# An antibody Fv against an HxlR-family regulator

The binder covers a patch of helices and a loop at the end of the target chain, a surface mixing charged and hydrophobic side chains. The target is a DNA-binding transcriptional regulator of the HxlR family from Actinomycetes, possibly just one domain of it.

Target sequence: MGATDHLLCPAAKAMELFDERWTLLVVRELVLGSKRFNELRRQLPEVSPSVLSKRLHRLAITGIVRKSMVDGDVHYVLTEAGRDLRPVVEALGAWGARWLESTDDASARS

Starting Fv: VH: EVQLQQSGAELVRPGALVKLSCKASGFTSTRFRIHWVKQRPEQGLELIGWIGISSGRTIYDPKFQDKASITADTSSNTAYLQLSSLTSEDTAVYYCARNIGYSASYWGQGTTLTVSS VL: DIKMTQSPSSMSASLGESVTITCKASRDTFGGVSWYQQKPWKSPKTLIYYGYILMDGVPSRFSGSGSGQDYSLTISSLESDDTATYYCLQSEGGLGTFGSGTKLELK

In silico complex, binder last:
């Protein structure tokens, strides 16, 4: 297969969405339920507010996340397409748990 | 081979202070957590807290925050559990374990602490 | 934070049978249940981590499954050496929470 054929495959298309840092971790947080922006910030403290906002915007325009109004507040919710990412995120975690050294809370990143 | 070696049994009086140790060997990295787990006679497992060996970061169960102090010596890959103001409720076996939860994990042999008047 | 309800608290089973031990989380959780075996007077031994991954040396007759709130450990083809207490642990949220344990006795 040539390089052009590789770019047309479904995995390559999916990687265009997840090529940006933090995108899958935002999805991971939303798998556990809808969240307000500040709830996501507390779960992802290493992510700046502007980066988090950009990731949520990208996920929204690609149909993975939608906004929902609950009691006057914006909540971010996974769509059906977004919920289908749960097995993908679980598989990534399983691979990481099995093959990568456990470096939980490494000294370099608090 | 991965091993966690814990300090020997302790018999102490109420009100005393004790420091238990857990030395990890056979690892290629110092970037792991040591968890401390309490088990009273014929009871279940209670997670006290953990320490990142390299970072020194700790997390405690709130009910142990005034009882336990977890420290580490990174150069010797040793974690310590200090228990203060001992009472009969502290009579238990104390285990250390590496990385319990999301990853492959290993357990020490346990240290029996008896608090007797 | 997250409470783990483990059931049953005890059970008896015959050699060669299969048994299932369950843990239910008080809210939806993400992939973090692990399972431990403890024999009398011995330290716990890790059987399974991240829901279903076996520790090296653990026989494949042990299996973990589940997601969300409901997780289970299945032990097939029970052997006398399986007499032990089994614990689950959920690690979502940092510290972790053990289930109360299940005593398994072979008859």
């Amino acid at each position: 297969m040539g390089a052009t054929d590789h770019l047309l495959c479904p995995a390559a298309k999916a990687m265009e969405l997840f090529d940006e840092r933090w995108t899958l971790l935002v999805v991971r947080e939303l798998v556990l339920g809808s969240k307000r922006f500040n709830e996501l910030r507390r779960q992802l403290p290493e992510v700046s507010p502007s980066v988090l906002s950009k990731r949520l915007h990208r996920l929204a325009i690609t149909g993975i996340v939608r906004k929902s109004m609950v009691d006057g507040d914006v909540h971010y919710v996974l769509t059906e397409a977004g919920r289908d990412l749960r097995p993908v995120v679980e598989a990534l975690g399983a691979w990481g748990a099995r093959w990568l050294e456990s470096t939980d809370d490494a000294s370099a990143r608090s | 081979e991965v091993q966690l070696q814990q300090s020997g049994a302790e018999l102490v009086r109420p009100g005393a202070l004790v420091k238990l140790s857990c030395k990890a060997s056979g690892f290629t990295s110092t970037r792991f957590r040591i968890h401390w787990v309490k088990q009273r006679p014929e009871q279940g497992l209670e997670l006290i807290g953990w320490i990142g060996i390299s970072s020194g970061r700790t997390i405690y169960d709130p009910k142990f925050q005034d009882k336990a102090s977890i420290t580490a010596d990174t150069s010797s890959n040793t974690a310590y559990l200090q228990l203060s103001s001992l009472t009969s409720e502290d009579t238990a076996v104390y285990y250390c374990a590496r990385n319990i939860g999301y990853s492959a994990s290993y357990w020490g042999q346990g240290t029996t602490l008896t608090v007797s008047s | 934070d997250i409470k783990m309800t483990q059931s049953p608290s005890s059970m008896s089973a015959s050699l060669g049978e299969s048994v299932t031990i369950t843990c239910k989380a008080s809210r939806d959780t993400f992939g973090g249940v692990s399972w431990y075996q403890q024999k009398p007077w011995k330290s716990p031994k890790t059987l399974i981590y991240y829901g279903y991954i076996l520790m090296d040396g653990v026989p494949s007759r042990f299996s973990g499954s589940g997601s969300g709130q409901d997780y289970s450990l299945t032990i097939s083809s029970l052997e006398s050496d399986d007499t032990a207490t089994y614990y689950c642990l959920q690690s979502e949220g940092g510290l972790g929470t053990f289930g109360s344990g299940t005593k398994l006795e072979l008859k």

All structures and outcomes here are computed, and none has been confirmed by experiment. Numbering runs sequentially along each chain. Binder residues are marked heavy or light, and unmarked residues belong to the target.

## Light Ile53Leu

Is light Ile53Leu predicted to harm or help the complex? Neither; it is roughly neutral. In CDR-L2, isoleucine rests against Ala94 and Arg98, while leucine keeps only Ala94. Light Tyr50 also loses its hydrogen bond to the Glu90 backbone. Neither loss seems costly, and the starting design stays.

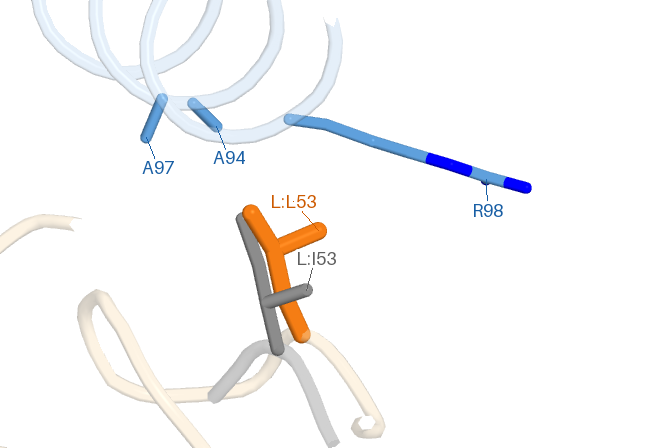
Light Ile53Leu beside Ala94, Ala97 and Arg98, with the old side chain gray, the new one orange and target residues blue. These views use one predicted model apiece and draw its polar contacts as dashes; the description keeps to bonds found in a majority of the models.

## Light Tyr50Glu

Is the Fv a worse binder after light Tyr50Glu? Yes, it is predicted to bind far worse. This CDR-L2 tyrosine covers Gly93, Ala94 and Ala97 and hydrogen-bonds to the Glu90 backbone. The candidate has no reliable placement, plausibly because a charge suits this nonpolar helix face poorly.

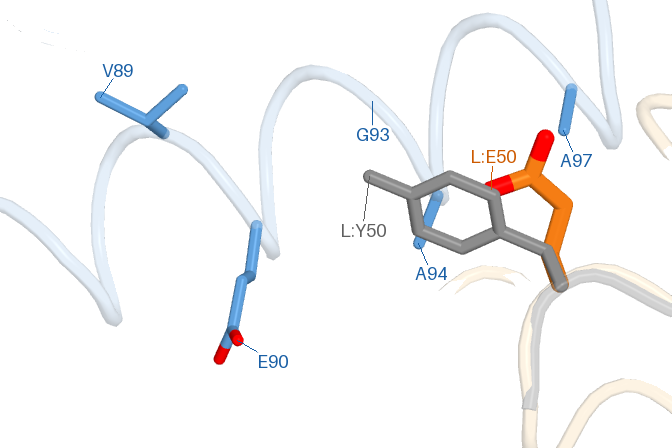
Light Tyr50Glu, laid onto the earlier pose, near Glu90, Gly93, Ala94 and Ala97.

## Light Glu92Phe

Could you tell me whether light Glu92Phe loses or gains affinity? It loses predicted affinity. The CDR-L3 glutamate forms a salt bridge with Arg28 and leans on Leu32. Phenylalanine cannot supply that charge, which may explain the loss, though its own position is uncertain.

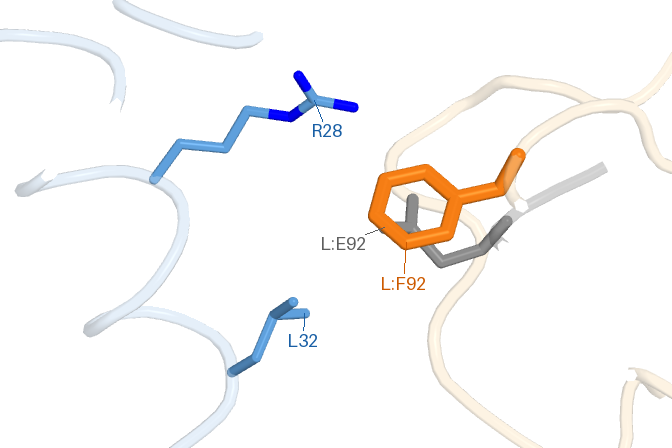
Light Glu92Phe with Arg28 and Leu32.

## Heavy Phe32Thr, light Phe30Asp and light Tyr50Trp

Would dropping the candidate with heavy Phe32Thr, light Phe30Asp and light Tyr50Trp mean missing a better binder? No; predicted binding declines sharply. Heavy Phe32 in CDR-H1 only grazes Ser102, but light Tyr50 covers the helix face, and light Phe30 in CDR-L1 nestles among Arg28, Val31, Leu32, Arg86, Val89 and Glu90. No dependable pose emerges, and no single edit can be blamed.

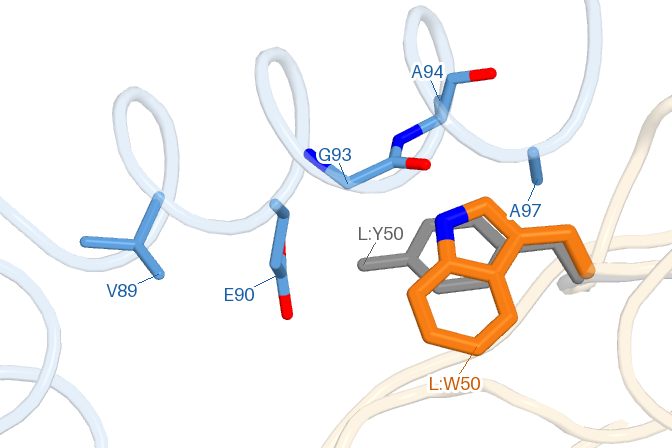
Light Tyr50Trp, laid onto the earlier pose, near Glu90, Gly93, Ala94 and Ala97.

## Heavy Asn99Leu

Would one anticipate heavy Asn99Leu to bind less well than the best design so far? Yes, weaker binding is predicted. This CDR-H3 asparagine merely brushes Ser102 and Asp104, and the candidate's placement is unsettled. Such faint contacts do not explain the decline.

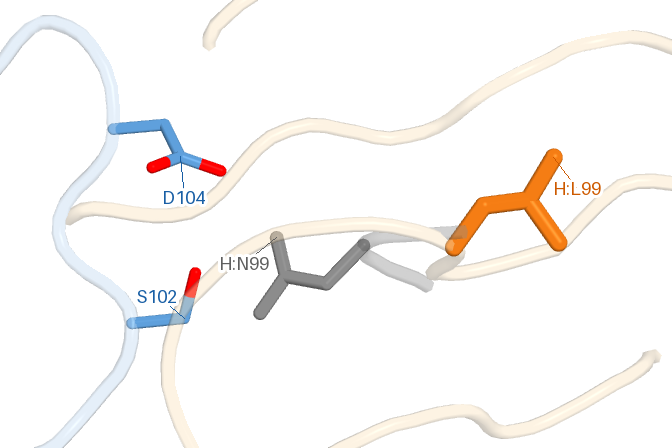
Heavy Asn99Leu, laid onto the earlier pose, near Ser102 and Asp104.

## Light Phe30Leu

Is predicted binding stronger or weaker with light Phe30Leu? Stronger, making this the best design so far. Leucine keeps Arg28, Leu32 and Arg86 but gives up Val31, Val89 and Glu90. Light Asp28 gains Leu32, light Glu92 nears the like-charged Glu29, and the hydrogen bonds from light Thr29 to Arg86 and light Tyr50 to Glu90 disappear. The contacts alone do not explain the gain; perhaps a smaller hydrophobic group fits more comfortably.

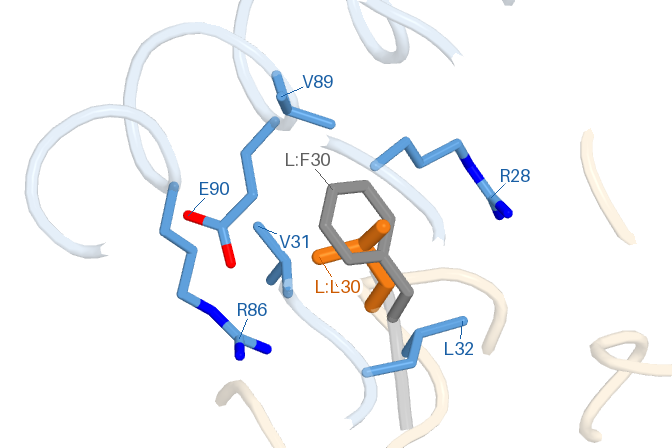
Light Phe30Leu among Arg28, Val31, Leu32, Arg86, Val89 and Glu90.

## Light Leu30Trp

Does light Leu30Trp harm or help the modelled complex? It harms it greatly. Leucine's seat against Arg28, Leu32 and Arg86 gives way to no trustworthy pose. Leucine outranks both phenylalanine and tryptophan here, suggesting limited room.

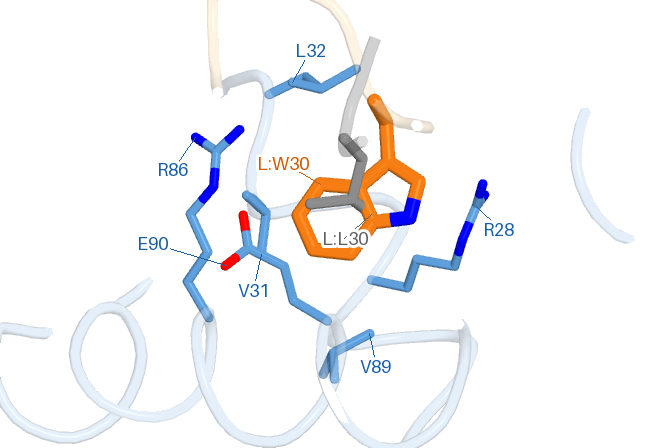
Light Leu30Trp among Arg28, Val31, Leu32, Arg86, Val89 and Glu90.

## Heavy Ser55His

Does heavy Ser55His make a worse binder than the best design so far? No, predicted binding is about the same. The CDR-H2 serine has no consistent partner at this stage, whereas histidine lies against Asp104 and hydrogen-bonds to its backbone. Heavy Arg33 also reaches Asp104, and light Glu92 leaves Glu29. These changes bring no clear benefit, so serine stays.

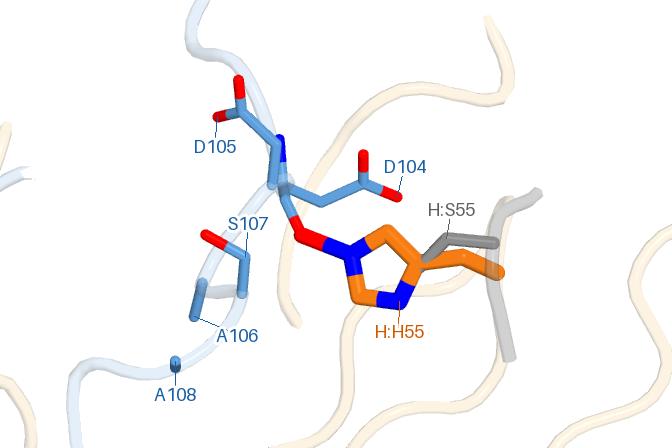
Heavy Ser55His beside the loop from Asp104 to Ala108.

## Light Ile53Leu, with light Leu30 in place

Does light Ile53Leu lose or gain affinity in this background? The prediction shows neither gain nor loss. Leucine now keeps both Ala94 and Arg98, and light Glu92 moves away from Glu29. The two similarly sized hydrophobic residues appear interchangeable, and isoleucine is retained.

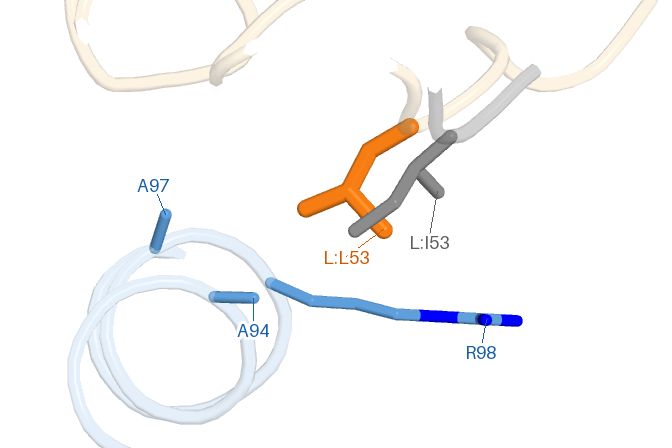
Light Ile53Leu beside Ala94, Ala97 and Arg98.

## Light Tyr52Phe

If I drop light Tyr52Phe, do I miss a better binder? No, it is expected to bind about equally. The CDR-L2 tyrosine skims Ala94, and phenylalanine settles against it. The hydroxyl seems dispensable, but the edit is not kept.

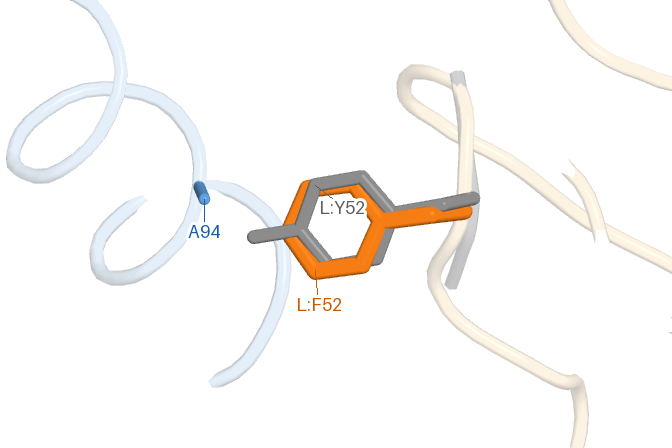
Light Tyr52Phe next to Ala94.

## Heavy Tyr102His, light Asp28Ser and light Tyr49Leu

Should one anticipate weaker binding from heavy Tyr102His, light Asp28Ser and light Tyr49Leu together? Yes, much weaker binding is predicted. Before the edits, heavy Tyr102 in CDR-H3 grazes Arg28 and Ala97, light Asp28 in CDR-L1 meets Leu32 and forms a salt bridge with Arg86, and framework light Tyr49 covers Ala97. The candidate cannot be placed reliably. Losing the salt bridge may contribute, but the edits cannot be separated.

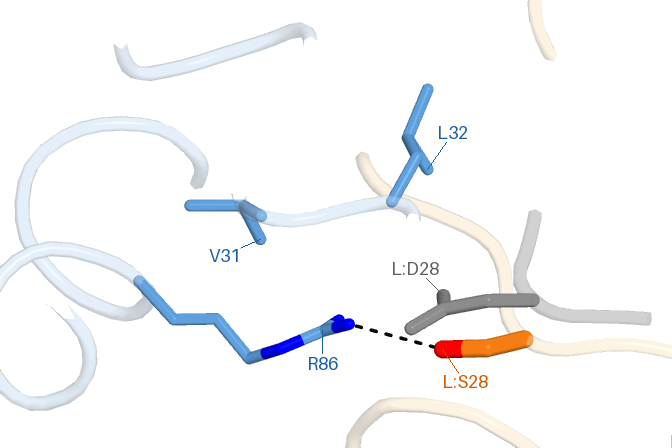
Light Asp28Ser with Val31, Leu32 and Arg86.

## Light Tyr50Phe

Which word suits predicted binding with light Tyr50Phe, stronger or weaker? Neither; it is about equal, and tyrosine stays. Both rings cover Gly93, Ala94 and Ala97, and light Thr29 regains its backbone hydrogen bond to Arg86. Set beside the glutamate result, this suggests that the ring matters more than the hydroxyl.

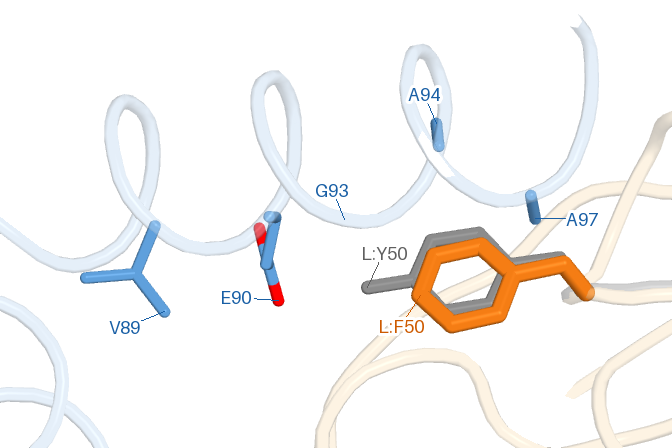
Light Tyr50Phe near Glu90, Gly93, Ala94 and Ala97.

## Heavy Ser55Thr

Is heavy Ser55Thr harmful or helpful in the model? Neither; it is roughly neutral and is left behind. Neither serine nor threonine holds a lasting target contact here, so the extra methyl group probably has little to act on.

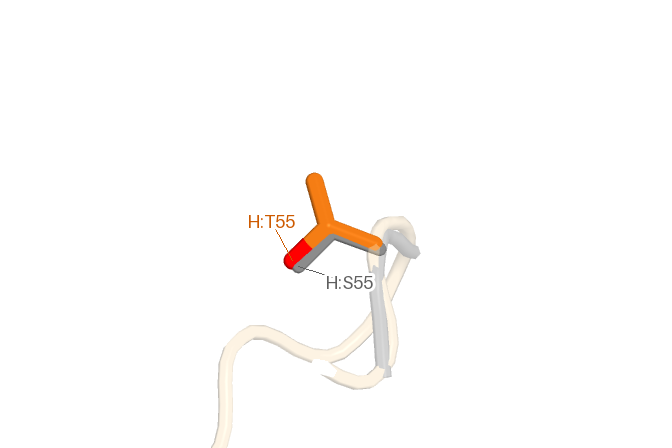
Heavy Ser55Thr, with the old binder laid onto the new pose and no target residue close enough to draw.

## Light Gly31Leu

Is the Fv a worse binder after light Gly31Leu? No, it is predicted to bind better and becomes the best design so far. The CDR-L1 glycine has no regular partner, whereas leucine reaches Glu90, plausibly filling a gap along the nonpolar part of that side chain. Light Tyr50 recovers its hydrogen bond to the Glu90 backbone, and heavy Arg33 meets Asp104.

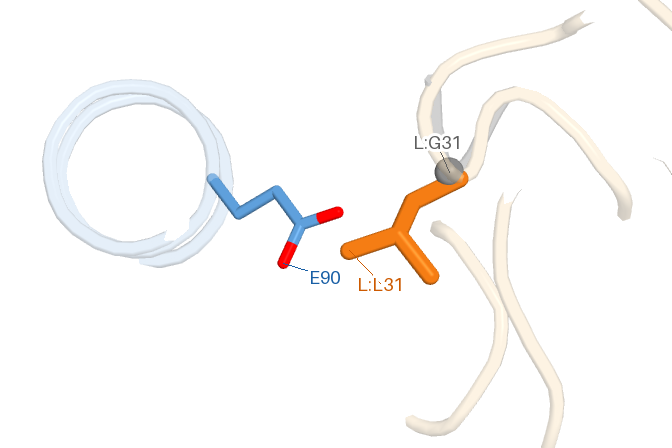
Light Gly31Leu beside Glu90.

## Heavy Asn99Val, heavy Ile100Lys and light Gly93Trp

Do heavy Asn99Val, heavy Ile100Lys and light Gly93Trp together lose or gain affinity? They gain predicted affinity, and all are carried forward. In CDR-H3, heavy position 99 loses its faint touch on Ser102, while heavy position 100 picks one up. In CDR-L3, tryptophan replaces an unengaged glycine and spreads over Leu32, Arg109 and Ser110.

Heavy Ile59 also gains Ala108 and light Glu92 gains Arg109, while a backbone hydrogen bond from heavy Gly101 to Ser102 replaces the bond from heavy Ser103. The broad indole ring is a plausible contributor, but no candidate isolates it.

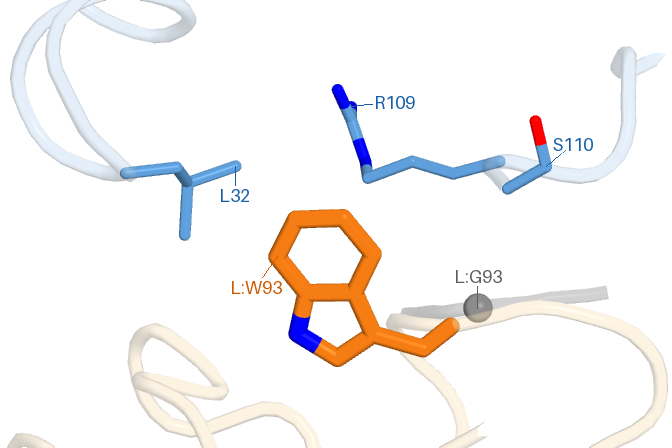
Light Gly93Trp with Leu32, Arg109 and Ser110.

## Heavy Ser54Arg

Would setting aside heavy Ser54Arg mean missing a better binder? No, modelled binding is about the same, so serine remains. Both residues hydrogen-bond to Asp104 through their CDR-H2 backbone, which may be why the side chain matters little.

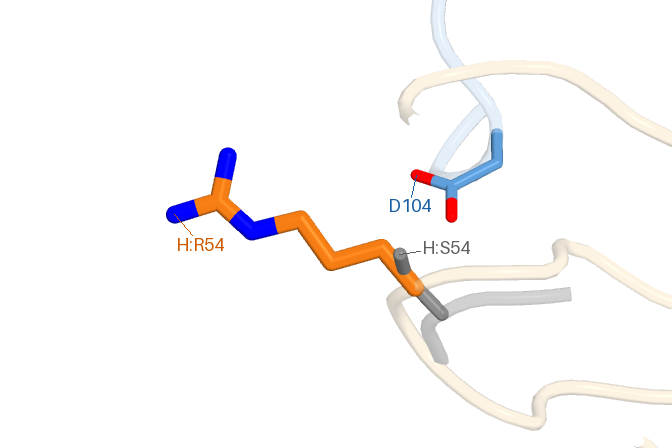
Heavy Ser54Arg next to Asp104.

## What this target wants from a binder

The best design overall carries light Phe30Leu, light Gly31Leu, light Gly93Trp, heavy Asn99Val and heavy Ile100Lys. It is predicted to bind far better than the start, with a moderately confident interface.

Final Fv: VH: EVQLQQSGAELVRPGALVKLSCKASGFTSTRFRIHWVKQRPEQGLELIGWIGISSGRTIYDPKFQDKASITADTSSNTAYLQLSSLTSEDTAVYYCARVKGYSASYWGQGTTLTVSS VL: DIKMTQSPSSMSASLGESVTITCKASRDTLLGVSWYQQKPWKSPKTLIYYGYILMDGVPSRFSGSGSGQDYSLTISSLESDDTATYYCLQSEWGLGTFGSGTKLELK

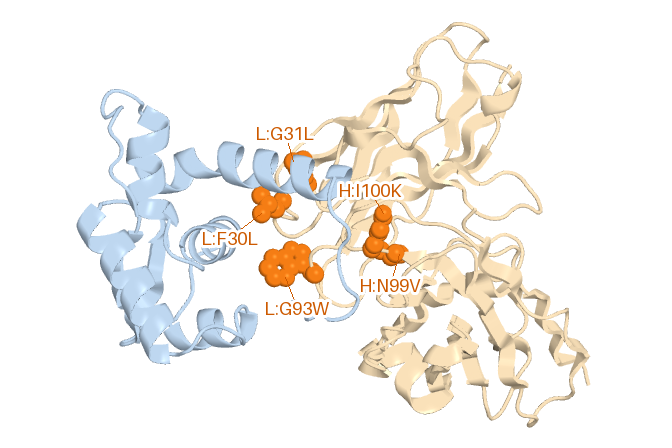
The whole final complex, with the target pale blue, the binder pale orange and side chains that differ from the start as orange spheres.

The predictions favor a light chain that grips the helices. Leucine suits light position 30, by Arg28, Leu32 and Arg86, and light position 31, against Glu90. Light position 50 favors tyrosine or phenylalanine over Gly93, Ala94 and Ala97. Light Glu92 pairs with Arg28 and, in the final design, Arg109. Light Asp28 opposite Arg86, light Tyr49 on Ala97 and light Trp93 by Leu32 and the loop look worth keeping, though each is tested only alongside other edits.

The heavy chain meets the loop from Ser102 to Ala108, partly through backbone hydrogen bonds. The edits tried at heavy positions 54 and 55, like those at light positions 52 and 53, change little. The predictions argue against tryptophan at light position 30, glutamate at light position 50, phenylalanine at light position 92 and a lone change to leucine at heavy position 99.